The target is a DUF3052 domain-containing protein from Candidatus Planktophila sulfonica, and the sequence used here may represent a single domain of it.

Target sequence: MGFAKGELILEIGYGPDCDDALRADIKKIVATDFHEDTTTEVVDAVLLWFRDGDGDLVDELMDASTYLSETGPIWVLTPKVGRDGHVEPSDIQDAGPTCGLSQTSTIAVAKDWTATRLVARKAGKR

Starting sequence of the 75-residue minibinder: SRRERFGEYLAFFRNVFRRLVREGGLSLEEKLRFVEVLQVLIRERLYDELERAYRTVEREGLSPREAFERLLRIV

A model of the two together, with the target as the first chain:
């Protein structure tokens, strides 16, 4: 996931189904606690835990983008196939461009979770 | 501090945005413009411009829709 020490991370959608070992690993790398959506800080990256049934992914991505200056990633964490709240890859693929975001990677980050990295299309444009 | 107040003003307008989205009052185009405006305010450090918009909303008691439209005029 490419995090660095001192980065400010906003976490959205945390709940009992989330993977606490992954969260601990990220916190150890950045050496900071996660911010919540009540923060007044501009953050370097967003972790968005999103399940089918959580609402409109496009709206969530736009809300998350308002905490970033321009180039920081949104990591969308979705349940894998076969797990409650599984999100079809095509839904993520469709939502990103609608918000002006490009998908740059998809990785398995935990037993039950896939992470998809989205960044502002202008920042990744060639 | 000036940075702290700037963050508070950003949070105010995010809450306006969230309210309007929840109520179904914004088109996709309006949502995208909001995101663009906030990112410009952050990137360009337009502290005074954001504060003036906030103070106008507060002084005139603007509705959420009016506050949203005032913000979009900054950029």
């Amino acid at each position: 996931m490419g995090f660095a020490k001192g980065e400010l991370i906003l976490e959205i959608g945390y709940g009992p189904d989330c993977d606490d070992a992954l969260r601990a690993d990220i916190k150890k790398i950045v050496a900071t606690d996660f911010h919540e959506d009540t923060t007044t800080e501009v953050v370097d990256a967003v972790l968005l835990w999103f399940r089918d049934g959580d609402g409109d992914l496009v709206d969530e991505l736009m809300d998350a983008s308002t905490y970033l200056s321009e180039t920081g990633p949104i990591w969308v964490l979705t349940p894998k196939v076969g797990r409650d709240g599984h999100v079809e890859p095509s839904d993520i693929q469709d939502a990103g461009p609608t918000c002006g975001l490009s998908q740059t990677s998809t990785i398995a980050v935990a037993k039950d979770w896939t992470a998809t990295r989205l960044v502002a299309r202008k920042a990744g444009k060639r | 501090s000036r940075r702290e107040r700037f963050g508070e003003y950003l949070a105010f307008f995010r809450n306006v945005f969230r309210r309007l989205v929840r109520e179904g009052g914004l088109s996709l185009e309006e949502k995208l413009r909001f995101v663009e405006v906030l990112q410009v305010l952050i990137r360009e450090r337009l502290y005074d411009e954001l504060e003036r918009a906030y103070r106008t909303v507060e002084r005139e008691g603007l509705s959420p829709r009016e506050a949203f439209e005032r913000l979009l005029r900054i950029v």

The site is built around a helical stretch of the target running from Val58 to Tyr67, where the hydrophobic Met62 and the small, polar Thr66 lie beside the acidic Asp59 and Asp63. Thr98 and Cys99 contribute a further helical patch, while loops spanning Asp37 to Val42 and Leu68 to Glu70 complete the surface. The binder faces this site with its first and second helices.

All structures and outcomes described here are computed predictions, and none has been confirmed by experiment. Each variant carries one replacement in the binder and is compared with the parent sequence, meaning the best design found up to that point.

## Arg22 to lysine

R22K exchanges one positively charged side chain for another on the binder's first helix, where Arg22 has no persistent contact with the target. The variant comes out about level with the parent sequence in the prediction and is not retained. Lys22 likewise forms no lasting contact, so a replacement that preserves the charge probably leaves the interface undisturbed.

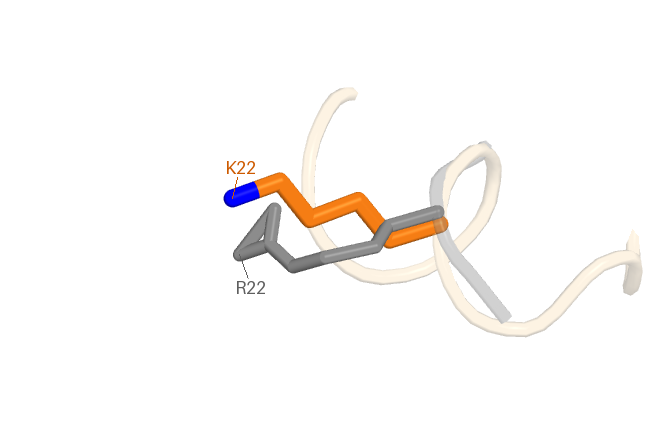
R22K in close-up, with no target residue near enough to appear; the close-ups show the old side chain in gray, the new one in orange and target residues in blue. In every panel, a dashed line is a polar contact in that particular model; a bond that most other predictions lack is treated as absent in the text.

## Arg45 to glycine

Arg45 lies in a binder loop and does not engage the target consistently. R45G removes its side chain altogether. There is no appreciable predicted gain or loss, and the parent sequence stands. Gly45 also stays clear of the target, which suggests that the interface depends little on a charge or side chain at this position.

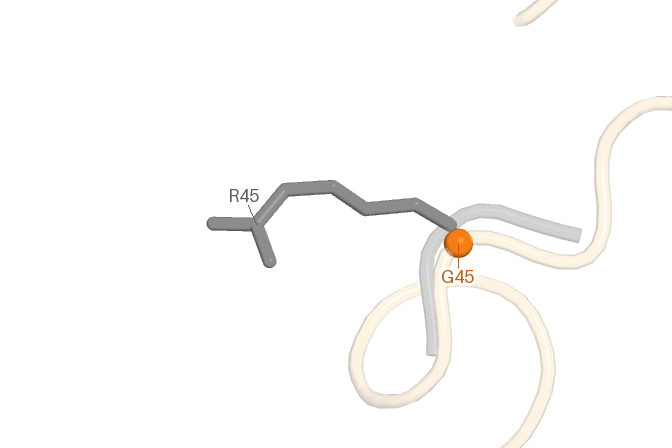
The binder loop at R45G, with no target residue within drawing distance.

## Leu38 to glutamate

On the binder's second helix, Leu38 rests against target Thr66, and L38E puts a negative charge in its place. This variant is far less likely to bind, by the model, and is discarded. No reliable placement on the target is found for it. A plausible explanation is that glutamate loses the nonpolar contact with the threonine while forcing a carboxylate into a sheltered spot on an already acidic surface.

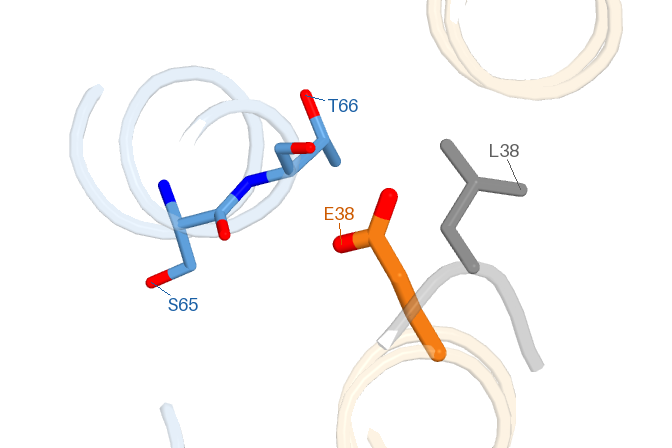
L38E, shown with target Ser65 and Thr66.

## Leu32 to tryptophan

L32W enlarges a second-helix residue that sits against target Met62 and Cys99. The replacement is predicted to destabilize the complex severely and is not kept. Trp32 still touches both residues and extends to Gly100, but farther along the helix binder Arg43 loses its salt bridge with target Glu70. The indole ring may be too large for the space that leucine fills, so that the helix has to shift to accommodate it.

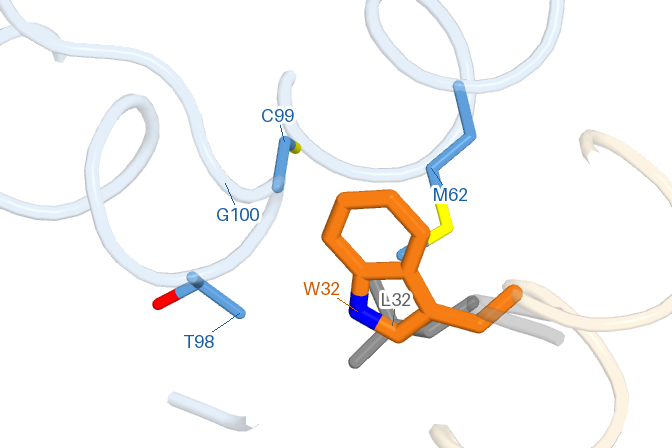
L32W beside target Met62, Thr98, Cys99 and Gly100.

## Glu8 to aspartate

Binder Glu8, early in the first helix, lies against Thr40 in a target loop. E8D keeps the charge but shortens the side chain by one methylene group. The result is a predicted loss, so glutamate remains. Asp8 only grazes Thr40, and the shorter reach probably accounts for the difference, although aspartate's lower tendency to form helices may also contribute.

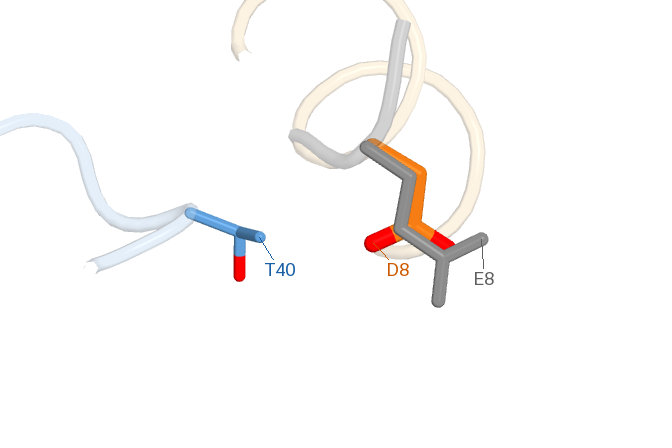
E8D and the nearby target residue Thr40.

## Gly7 to leucine

G7L adds a hydrophobic side chain to the first helix, where Gly7 makes only marginal contact with target Thr40. The variant comes out ahead in the prediction and becomes the parent sequence. Leu7 lies against both Thr40 and Glu41, although the salt bridge from binder Arg43 to target Glu70 is lost. Leucine appears to fill a gap beside the target loop, covering the nonpolar parts of these polar residues, and it should also support the helix better than glycine does.

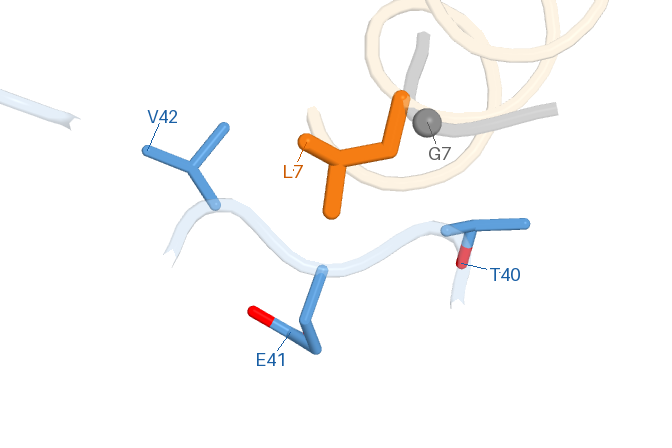
G7L next to the target loop residues Thr40, Glu41 and Val42.

## Leu7 to isoleucine

The newly introduced Leu7, in contact with target Thr40 and Glu41, is exchanged for its isomer in L7I. The predicted loss is large, and leucine stays. Ile7 keeps the contact with Thr40 but no longer reaches Glu41. Since the two side chains are equal in size and similarly hydrophobic, shape is the likely cause: isoleucine branches at the beta carbon, holding its bulk nearer the helix backbone.

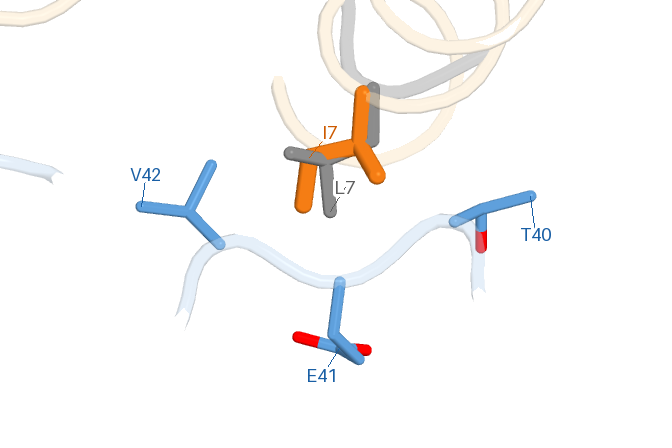
L7I, drawn with target Thr40, Glu41 and Val42.

## Leu38 to phenylalanine

L38F places an aromatic ring at the second-helix position where leucine meets target Thr66. It is predicted to stabilize the complex and is carried forward alongside G7L. Phe38 has the same partner as before, so no new contact explains the gain. The broad ring may simply cover Thr66 more fully. Taken with the glutamate variant, this suggests that position 38 favors a substantial nonpolar side chain.

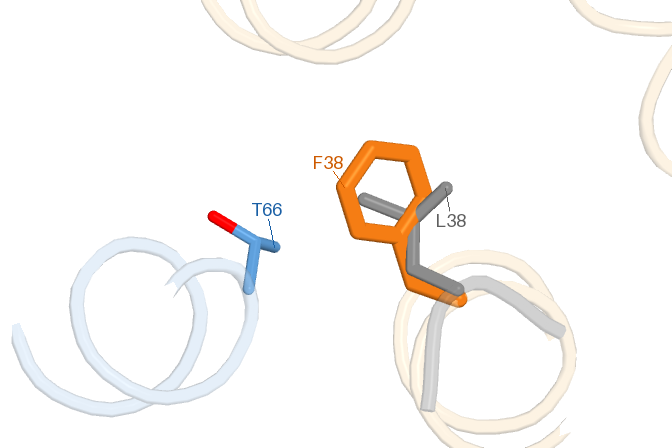
L38F against target Thr66.

## Arg14 to alanine

Arg14 on the binder's first helix forms hydrogen bonds with both the backbone and the side chain of target Thr66, and lies along Thr66 and Tyr67. R14A cuts it back to a methyl group. The variant falls far behind in the prediction and is set aside. The model can no longer position the binder with confidence. Alanine offers neither the reach nor the hydrogen bond donors of arginine, whose interactions probably help fix the binder's orientation.

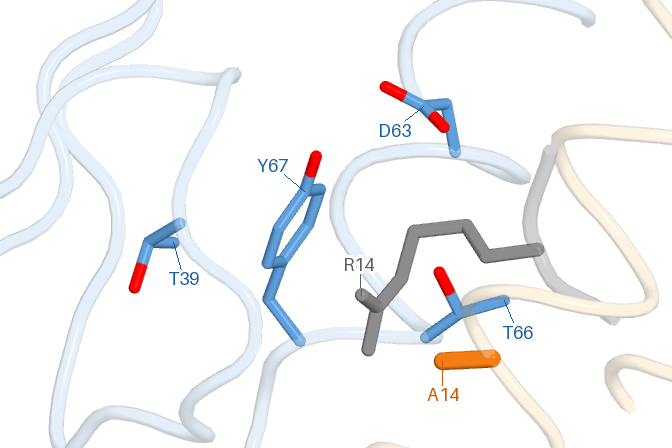
R14A with target Thr39, Asp63, Thr66 and Tyr67.

## Lys31 to arginine

In the second helix, binder Lys31 forms a salt bridge with target Asp59 and also lies against Met62. K31R preserves its positive charge. By the model, the variant is much less likely to bind, and lysine is retained. Arg31 keeps both interactions, while binder Val21 loses contact with Asp59. The bulkier guanidinium group may crowd this edge of the interface, but the contacts alone do not account for so large an effect.

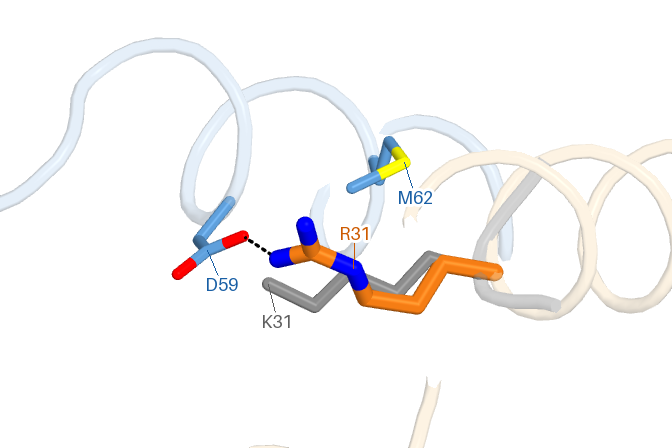
R31 replacing K31 in K31R, alongside target Asp59 and Met62.

## Arg18 to glutamate

R18E reverses a charge on the first helix. In the parent sequence, Arg18 lies against target Asp63 and forms a salt bridge with it, while donating hydrogen bonds to Tyr67 and the backbone of Asp37. The replacement is predicted to destabilize the complex strongly and is dropped. Glu18 still touches Asp63, but now sets one negative charge beside another, and the hydrogen bonds disappear. This exchange of attraction for repulsion is the likely cause, and a new contact between binder Phe17 and target Met62 does not make up for it.

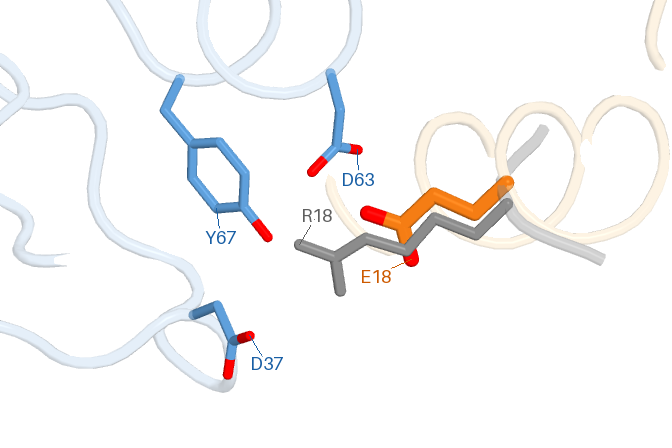
R18E among target Asp37, Asp63 and Tyr67.

## Leu10 to tyrosine

Leu10, also on the first helix, just brushes target Val42. L10Y substitutes a larger, aromatic side chain bearing a hydroxyl group. A large predicted loss follows, leaving the parent sequence unchanged.

Tyr10 rests on Val42 and forms a hydrogen bond with the backbone of Thr66. Elsewhere, binder Phe17 gains contact with target Met62 and binder Arg18 forms a salt bridge with target Asp37, but binder Phe34 comes away from Thr66. The tyrosine may disturb packing that suits leucine, and the added contacts are evidently a poor guide to the overall fit.

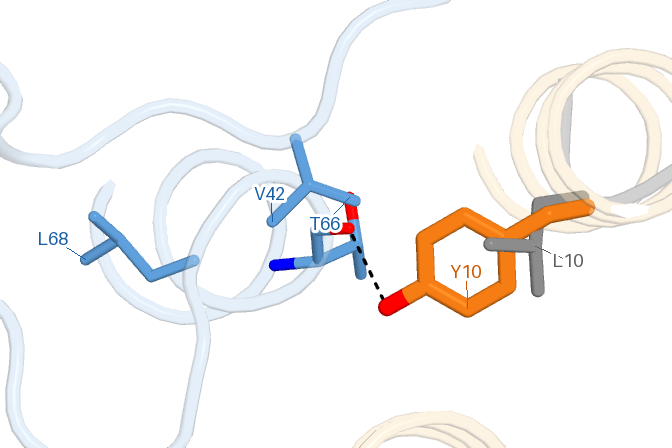
L10Y with target Val42, Thr66 and Leu68.

## Leu10 to asparagine

L10N replaces the same leucine, with its light touch on target Val42, by a smaller polar residue. This variant comes out far behind in the prediction and is not adopted. Asn10 has no lasting contact with the target, although binder Phe17 again settles against Met62. Because both tyrosine and asparagine fare poorly, leucine may be needed for nonpolar packing of a particular size, perhaps within the binder itself. Its slight contact with the target does not explain the losses.

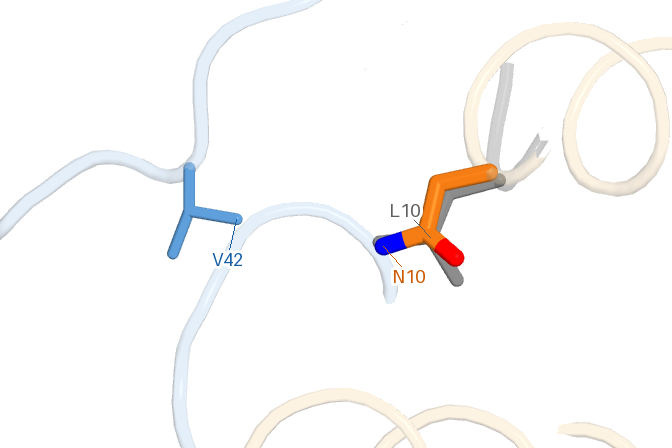
L10N near target Val42.

## Leu7 to isoleucine alongside Phe38

L7I is now applied to the parent sequence containing Phe38, in which Leu7 contacts target Thr40. Once again the variant is far less likely to bind, by the model, and leucine is kept. Ile7 also touches Thr40, and binder Phe17 gains contact with target Met62, so the contacts offer no clear reason. The agreement between the two backgrounds nonetheless supports the inference that beta branching fits this helical position poorly.

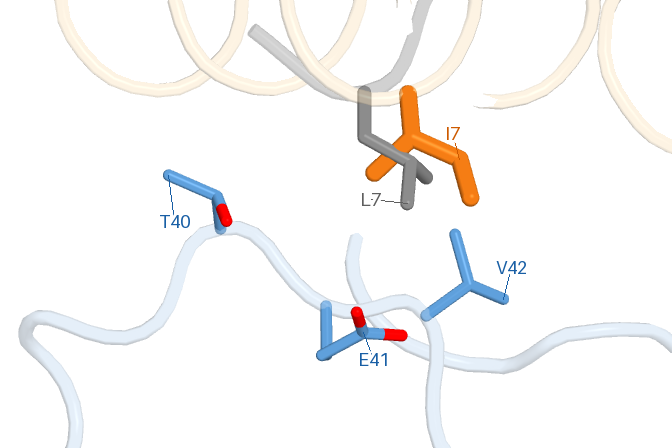
L7I in the Phe38 background, with target Thr40, Glu41 and Val42.

## Leu32 to glycine

L32G removes the second-helix side chain that lies against target Met62 and Cys99. The complex is predicted to be greatly destabilized, and the replacement is rejected. The binder has no well-defined position on the target. Glycine presumably leaves a cavity over these sulfur-containing residues and may also loosen the helix. Together with the tryptophan variant, this points to a need for a hydrophobic residue of intermediate size.

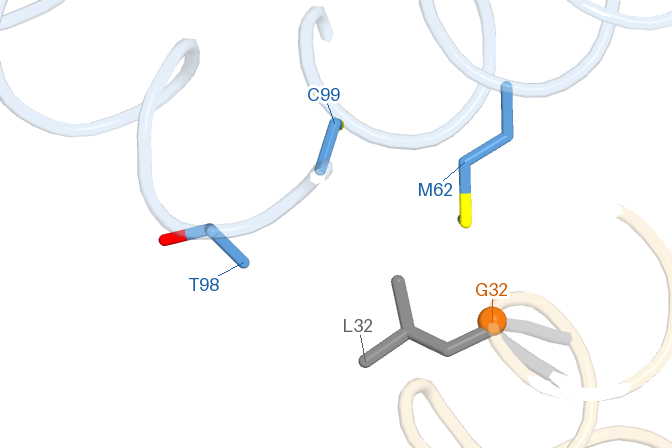
L32G superimposed on the pose of the parent sequence, with target Met62, Thr98 and Cys99.

## Arg14 to tryptophan

R14W puts a large aromatic residue in place of the binder arginine that hydrogen-bonds to target Thr66 and lies along Thr66 and Tyr67. The outcome is a large predicted loss, so arginine stays. As with alanine, no dependable binding arrangement emerges. Bulk alone therefore seems insufficient: the position probably requires arginine's flexible reach and hydrogen bond donors, with its positive charge also suiting the acidic surroundings.

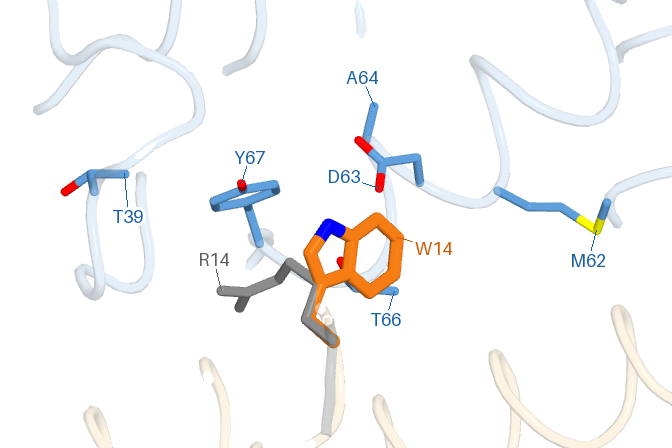
R14W overlaid on the pose of the parent sequence, with target Thr39, Met62, Asp63, Ala64, Thr66 and Tyr67.

## Phe17 to tyrosine

F17Y adds a hydroxyl group to a first-helix ring that only skims target Met62 in the parent sequence. The replacement gives a predicted gain and is retained. Tyr17 touches Met62 just as lightly, while binder Gln39 gains contact with target Glu70 and binder Val21 loses contact with target Asp59. These changes suggest a small adjustment in how the binder sits, but they do not establish why the hydroxyl helps.

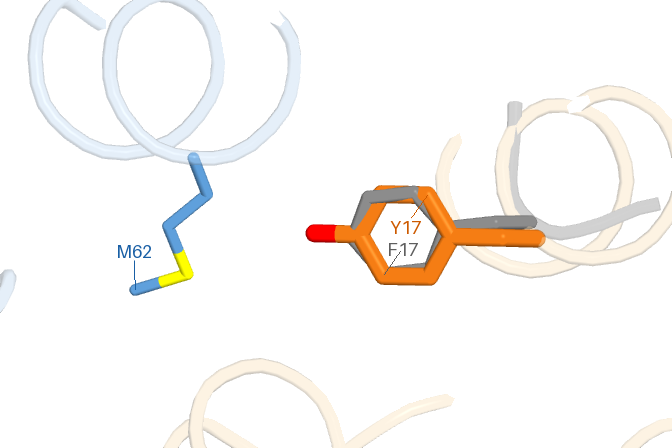
F17Y beside target Met62.

## The resulting design and the preferences of the site

The best design overall combines G7L, L38F and F17Y. It comes out far ahead of the starting sequence in the prediction, and its interface is modelled with confidence. In this complex, binder Arg3 forms a salt bridge with target Glu41, and the bridge between binder Arg43 and target Glu70 is present again.

Final sequence: SRRERFLEYLAFFRNVYRRLVREGGLSLEEKLRFVEVFQVLIRERLYDELERAYRTVEREGLSPREAFERLLRIV

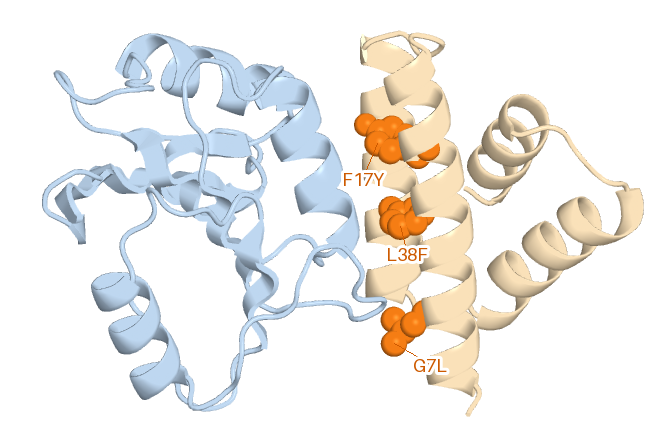
The whole final complex, with the target in pale blue, the binder in pale orange and the side chains that differ from the start as orange spheres.

The predictions favor a binder with closely fitted hydrophobic contacts bordered by positive charges. On the second helix, Leu32 covers target Met62 and Cys99, and Phe38 covers Thr66. Binder Leu28, Phe34, Val35 and Ile42 extend this nonpolar face, although their individual contributions are untested. On the first helix, the model favors Arg14 for hydrogen bonding to target Thr66 and Arg18 for pairing with Asp63 and Tyr67. Opposite target Asp59, it prefers lysine to arginine at binder position 31.

Near the target loop containing Thr40 and Val42, the favored binder residues are leucine at positions 7 and 10 and glutamate at position 8. Tyrosine is preferred to phenylalanine at position 17, whereas positions 22 and 45 tolerate the replacements tried. The predictions argue against negative charge at positions 18 and 38, removal of the arginine at position 14, and a much larger or smaller residue at position 32. They also disfavor isoleucine at position 7 and tyrosine or asparagine at position 10. At this site, a replacement that preserves or even adds contacts can still lower predicted binding, probably because side-chain shape matters as much as chemical class.